Q: What chemical problem does this site pose?

A: The target, a jacalin-type lectin domain-containing protein from unclassified Acidobacteriota, mixes aromatic and aliphatic side chains with charged groups and exposed backbone. A binder must cover the greasy parts without stranding the polar ones. All structures and outcomes here are computed, with no binding measured.

Q: The binder is a nanobody, and both chains are numbered sequentially.

Target: MQAQHHVPAATILSNWSDDPWTNGVQVDRMEDMEKLVVRTWNSIYEITIIEGRSGEILVRGGQFFPELTPARLTGATIGGCFCKMRGIYTGFRMEINANGQRTVTTPVRSIGILA

Starting binder: EVQLQASGGGLVQAGGSLRLSCAASGRTSSIYAIAWFRQAPGKEREFVTAILWRGGATSYTDSVKGRFTISRDNAKNTVYLEMNSLKPEDTAVYYCATELDDMPDDVGYDDIKFYWGQGTQVTVSS

Here is the predicted structure of the unmutated complex.
């Protein structure tokens, strides 16, 4: 039996040395109805902020969101073991919760903020 | 698949230094990130530090910032953890783990593949 040990999910990566990883956004600091275009390694995601503090968004993109879908952005993750809550950062994956399903994207390559 | 071997642990006095190594073998061309975790007696395993294979971005848990440095040698498929100013509370078994970038598309959370090596003991005497 393959043992996978749970790393405490609340480990928050607040600082990065040598950081291309500070290039990102915290959706909990964005205004309602602001829009993001997030390019991952294999997909483009369109994200509209509905309630930034709670991570509520509308998302379209990738294989799990072919149509605009209400979802919650959990945050930026690496290895499934960390989450920088409510963040989207280049080089990290996005974790998105919708319809009771947790989805993890391929790594983010770029983030465009639309007015 | 991928095998990880952590080494370099030992006994050291408080204030001392150690360097741990994590050597990867097998399907190493897909390594996305390597992380260090530690588990002290009676405690849950906790994240210490990680480095992305491409770009080299690093992350550290707060208790080790300024004291520990993670680095990589991609030619040797090896990651190093230089630990300085060691404290008794750093005593733990240290594990390295990796994530492979062999997921061509988005996945459900439970489908993430994360691989663990055997640990190496670090003991810091007061």
């Amino acid at each position: 039996m393959q043992a996978q040990h749970h790393v405490p999910a609340a480990t928050i990566l607040s600082n990065w040395s040598d950081d291309p990883w500070t290039n990102g956004v915290q959706v909990d600091r964005m205004e309602d109805m602001e829009k993001l275009v997030v390019r991952t390694w294999n997909s483009i995601y369109e994200i509209t902020i509905i309630e930034g503090r709670s991570g509520e968004i509308l998302v379209r993109g990738g294989q799990f969101f072919p149509e605009l879908t209400p979802a919650r952005l959990t945050g930026a993750t690496i290895g499934g073991c960390f989450c920088k809550m409510r963040g989207i950062y280049t080089g990290f994956r996005m974790e998105i919760n919708a319809n009771g399903q947790r989805t993890v994207t391929t790594p983010v390559r770029s983030i465009g903020i639309l007015a | 698949e991928v095998q990880l071997q952590a080494s370099g642990g030992g006994l050291v006095q408080a204030g001392g230094s150690l360097r741990l190594s994590c050597a990867a073998s097998g399907r190493t061309s897909s390594i996305y990130a390597i992380a260090w975790f530690r588990q002290a007696p009676g405690k849950e395993r906790e994240f210490v530090t990680a480095i992305l294979w491409r770009g080299g971005a690093t992350s550290y848990t707060d208790s080790v910032k300024g004291r520990f440095t993670i680095s990589r040698d991609n030619a040797k498929n090896t990651v190093y953890l230089e630990m300085n100013s060691l404290k008794p509370e750093d005593t733990a078994v240290y594990y390295c783990a990796t994530e492979l970038d062999d997921m061509p598309d988005d996945v459900g959370y439970d489908d993430i593949k994360f691989y663990w090596g055997q640990g190496t003991q670090v003991t810091v005497s007061s």

What does L100S do in the binder's CDR3, where leucine grazes target Arg93?

A: Predicted affinity is about the same, so the starting design remains the parent, the best so far. The pose shifts, but serine also just brushes Arg93, suggesting this side chain contributes little.

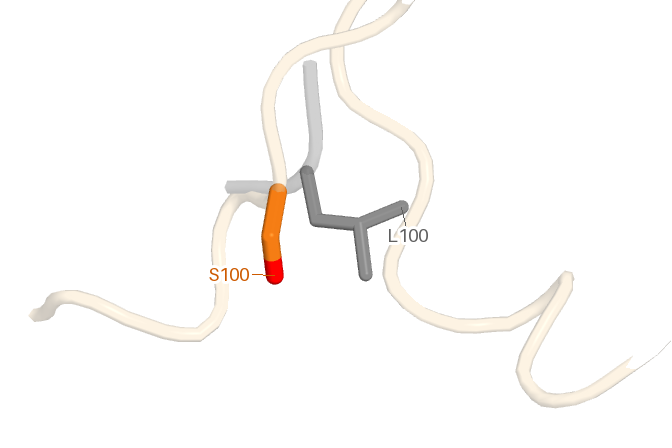
L100S is shown with no target residue near enough to draw; in close-ups, old side chains are gray, new ones orange and target residues blue. Only one of the repeated predictions is pictured each time, with dashes for its possible hydrogen bonds; the description keeps to bonds found in a majority of the models.

Q: And Y109V? This CDR3 tyrosine touches target Gly80, Glu95, Arg102 and Val104, hydrogen-bonding to the Gly80 and Arg102 backbones.

A: The variant is a better predicted binder and becomes the parent. Valine keeps only the Arg102 packing and backbone bond. The pose shifts, bringing binder Phe47 onto target Cys83 and binder Ser59 onto target Phe92. A smaller side chain may let the nanobody settle better.

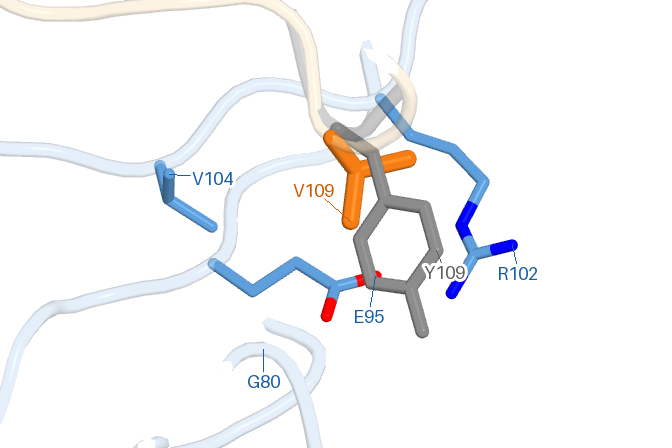
Y109V is shown with target Gly80, Glu95, Arg102 and Val104.

Q: In CDR1, Tyr32 rests on target Trp41 and Pro107 and hydrogen-bonds to the Gly91 backbone. What about Y32F?

A: The modelled interface deteriorates. The bond disappears and the ring lies against target Ile78 and Phe92 in a shifted pose, so the hydroxyl probably anchors it.

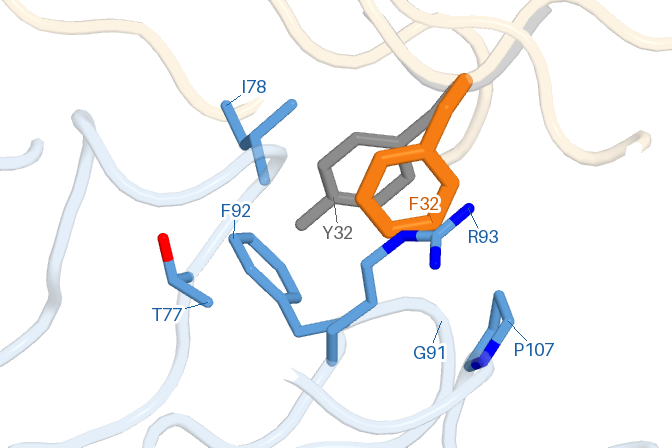
Y32F is shown with target Ile78, Gly91, Phe92 and Pro107.

Q: Next is Y32E+S59T+D106N+V109I. Besides the Tyr32 and Val109 contacts, CDR2's Ser59 touches target Trp21 and Phe92, and CDR3's Asp106 hydrogen-bonds to target Tyr45, Gln63 and Thr106.

A: Predicted affinity is far lower, and no reliable pose emerges. Disturbing two hydrogen-bonding positions may be responsible, but the changes cannot be separated.

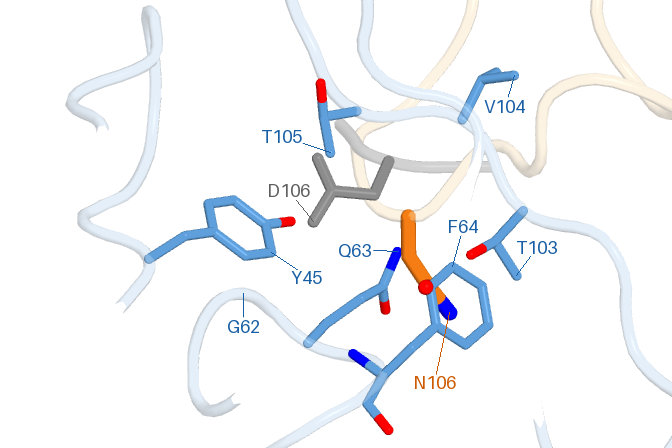
D106N, placed on the parent's pose, is shown with target Tyr45, Gln63 and Phe64.

Q: What about A57I+V107M+I112V+K113E? CDR2's Ala57 skims target Pro20 and Trp21. In CDR3, Val107 pairs backbones with target Val104, Ile112 touches target Gly79 and Val104, and Lys113 has no stable partner.

A: This is a poorer predicted binder. The pose shifts, and of the four only Met107 holds a steady contact, the backbone bond. Lost packing at 112 may contribute.

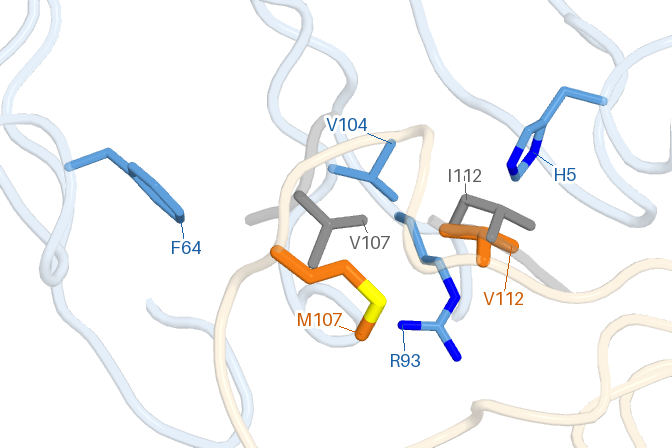
V107M and I112V are shown with target Phe64, Arg93 and Val104.

Q: And V109I+F114Y? Val109 holds target Arg102, while CDR3's Phe114 lies against target Gly79 and Cys81.

A: Predicted affinity drops. Ile109 adds target Val104, and Tyr114 trades Cys81 for Gly80. The Cys83 and Phe92 contacts that came with Y109V vanish, perhaps because the extra bulk hinders that fit.

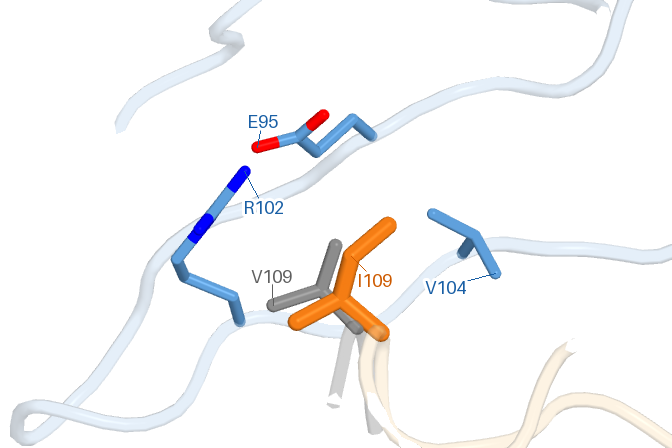
V109I is shown with target Glu95, Arg102 and Val104.

Q: How does A57M+V107L fare, replacing the light touch on target Pro20 and Trp21 and the valine paired with target Val104?

A: The modelled interface deteriorates. Met57 only grazes Pro20, and Leu107 just keeps the backbone bond. The larger side chains seem to add little, while the pose shifts and binder Ser59 leaves target Trp21 and Phe92.

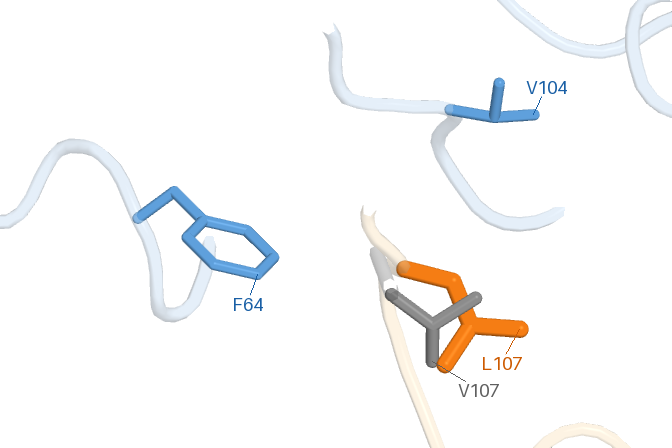
V107L is shown with target Phe64 and Val104.

Q: Consider A57S+G108I+I112L+F114N. CDR3's Gly108 barely reaches target Phe64, Arg102 and Thr103. Ala57 skims target Pro20 and Trp21, Ile112 meets Gly79 and Val104, and Phe114 meets Gly79 and Cys81.

A: Predicted affinity is higher, and all four carry forward. Ile108 packs against target Phe64 and Gln101, Ser57 against Pro20, Leu112 against Val104 and Asn114 against Gly79. Binder Trp116 gains a hydrogen bond to the Gly79 backbone. Covering Phe64 with a hydrophobic group is a plausible benefit, though no change is isolated.

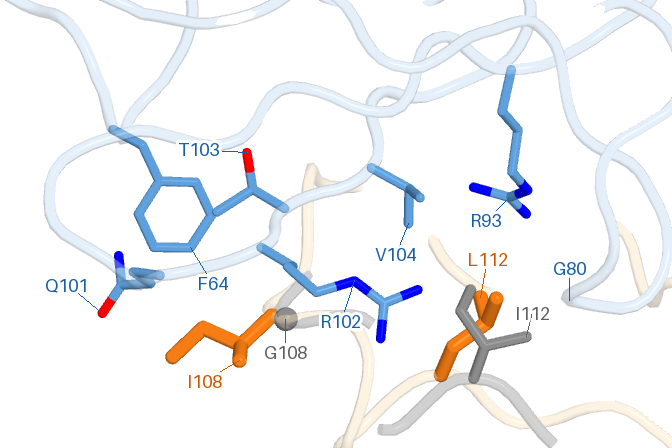
G108I and I112L are shown with target Phe64, Gln101 and Val104.

Q: CDR1's Ala33 is in slight contact with target Trp21 and Ile78. What does A33L do?

A: It gives a poorer predicted binder. Leucine packs against both, but binder Phe47, Leu52 and Glu99 lose packing on target Phe92, Pro20 and Arg93, respectively. It may wedge the surfaces apart.

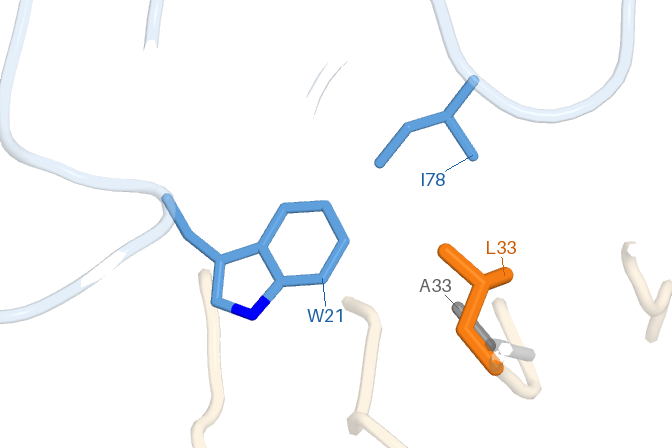
A33L is shown with target Trp21 and Ile78.

Q: And A33S+E99D+D105V+I108N? Alongside the Ala33 and Ile108 contacts, CDR3's Glu99 forms a salt bridge with target Arg93, and Asp105 hydrogen-bonds to target Asn42.

A: Predicted affinity falls. Ser33 touches target Trp21 and Asp99 keeps the bridge. Val105 cannot make the Asn42 bond, and Asn108 bonds to target Gln101 but leaves Phe64. Either loss could matter.

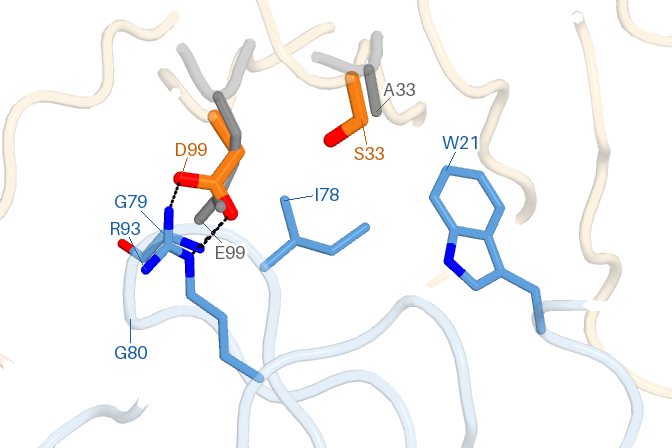
E99D and A33S are shown with target Trp21, Ile78 and Arg93.

Q: What about V107Y alone, where valine shares a backbone bond with target Val104?

A: The modelled interface deteriorates sharply. Tyrosine keeps the bond and adds packing on Val104, but binder Asp105 loses target Asn42, and binder Asp106 loses a bond to the target Gln63 backbone. The ring probably distorts this stretch of loop.

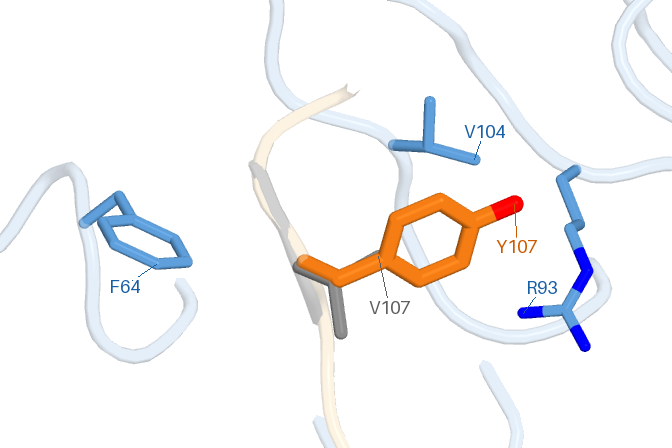
V107Y is shown with target Phe64, Arg93 and Val104.

Q: Take S59A+N114Y. Ser59 touches target Trp21 and Phe92, and Asn114 touches target Gly79.

A: Predicted affinity is essentially unchanged, and the parent stays. In a shifted pose, Ala59 meets target Trp21 and Phe82, while Tyr114 reaches Gln4, Val7 and Cys81. Binder Phe47 leaves target Cys83 and Phe92, so gains and losses may cancel.

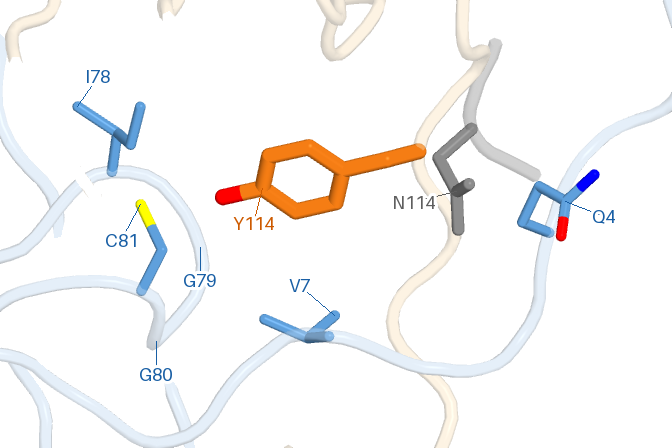
N114Y is shown with target Gln4, Val7, Gly79 and Cys81.

Q: And L52M+T58V+L100F+V107A? In CDR2, Leu52 lies on target Pro20 and Trp21, which Thr58 also brushes. Leu100 grazes target Arg93, and Val107 pairs with target Val104.

A: The result is a poorer predicted binder. Met52 keeps only Pro20, Val58 and Phe100 remain marginal, and Ala107 retains the backbone bond. Leaving Trp21 may hurt, but the contacts give no clear cause.

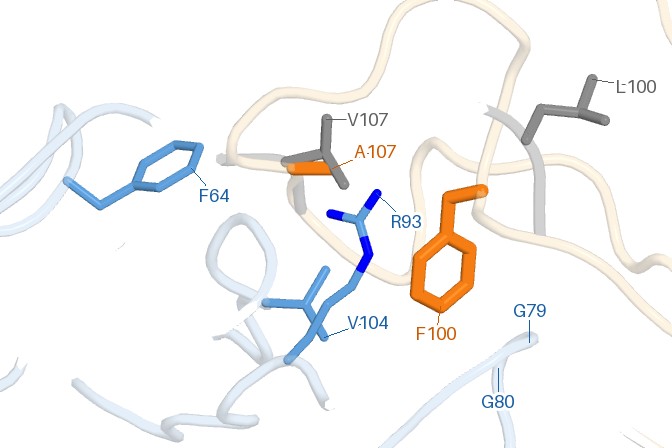
V107A and L100F are shown with target Arg93 and Val104.

Q: What of S57A+I108L+V109Y+L112I? The old residues touch, in turn, target Pro20; Phe64 and Gln101; Glu95, Arg102 and Thr103; and Val104.

A: Predicted affinity is lower. Ala57 meets target Trp16, Leu108 keeps the same partners, Ile112 adds Gly80, and Tyr109 regains its original contacts. Binder Trp116 loses its bond to target Gly79. This fits a preference for valine at 109, although other changes accompany the tyrosine.

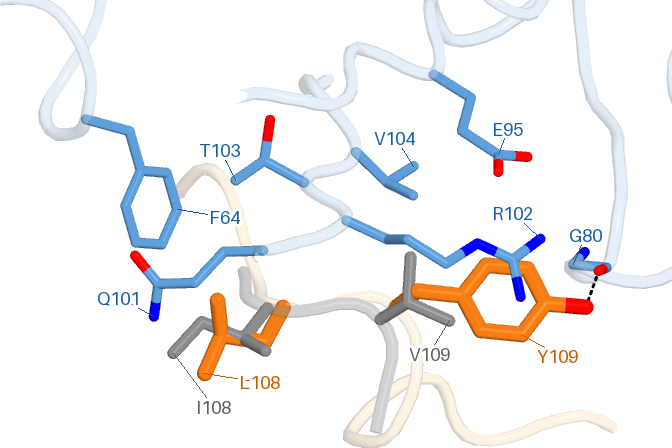
V109Y and I108L are shown with target Phe64, Gly80, Glu95 and Arg102.

Q: And Y32M+E99P+D106I+L112N? Tyr32 bonds to target Gly91, Glu99 to Gly79 and Arg93, and Asp106 to Tyr45, Gln63 and Thr106, while Leu112 touches target Val104.

A: This is a much poorer predicted binder, with no trustworthy pose. Three polar anchoring groups disappear together, a likely cause, though their shares are unknown.

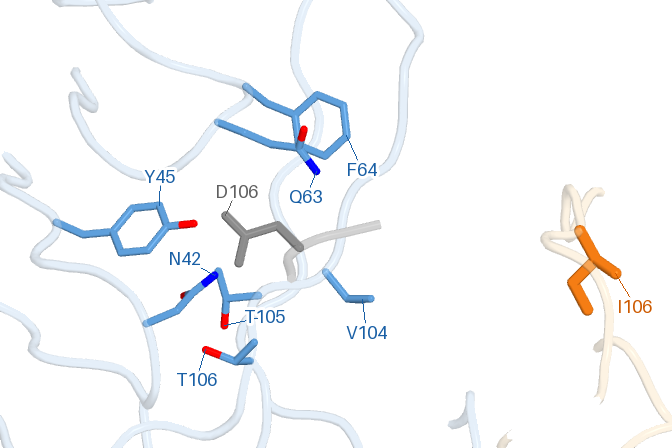
D106I, placed on the parent's pose, is shown with target Tyr45, Gln63 and Thr106.

Q: What does L52E+M103Y do? Leu52 covers target Pro20 and Trp21, and CDR3's Met103 just reaches target Arg93 and Thr106.

A: The modelled interface improves, and both changes are kept. Glu52 stays on Trp21, and Tyr103 remains marginal. Binder Tyr32 gains target Trp21, and binder Leu112 moves from target Val104 to Arg93. Neither new side chain's contacts explain the gain.

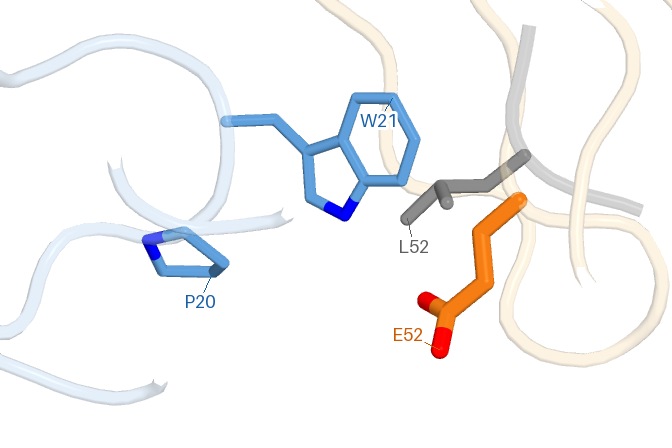
L52E is shown with target Pro20 and Trp21.

Q: Which design is best overall?

A: That one, carrying L52E+A57S+M103Y+G108I+Y109V+I112L+F114N. It is a far better predicted binder than the start, with a confidently modelled interface.

Final binder: EVQLQASGGGLVQAGGSLRLSCAASGRTSSIYAIAWFRQAPGKEREFVTAIEWRGGSTSYTDSVKGRFTISRDNAKNTVYLEMNSLKPEDTAVYYCATELDDYPDDVIVDDLKNYWGQGTQVTVSS

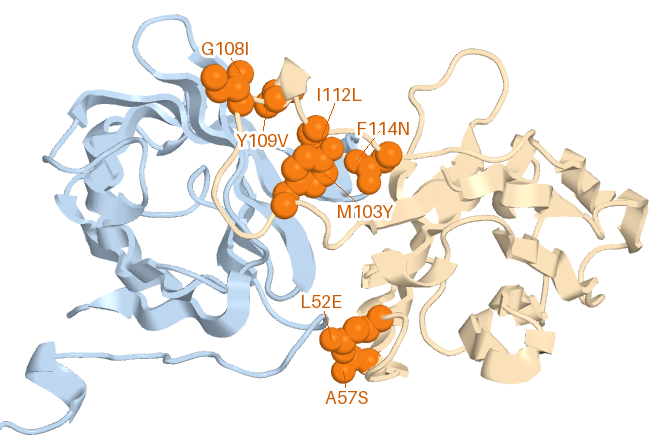
The final complex is shown with the target pale blue, the binder pale orange and the changed side chains as orange spheres.

Q: So what does this target want from a binder?

A: The predictions favor keeping the polar anchors: binder Tyr32 with its hydroxyl on target Gly91, an acid at 99 facing target Arg93, Asp105 on target Asn42, and Asp106 on target Tyr45, Gln63 and Thr106. Only the hydroxyl's role is isolated.

They favor valine at binder 107 and 109, whose backbones pair with target Val104 and Arg102, and probably a hydrophobic residue at 108 against target Phe64. Small side chains at binder 33, 57 and 59 sit against target Trp21, while framework Phe37, Phe47 and Trp116 cover target Ile78, Cys81, Cys83 and Phe92.

They disfavor removing the anchors and adding bulk at binder 33, 107 or 109, where extra local packing comes with lost contacts elsewhere.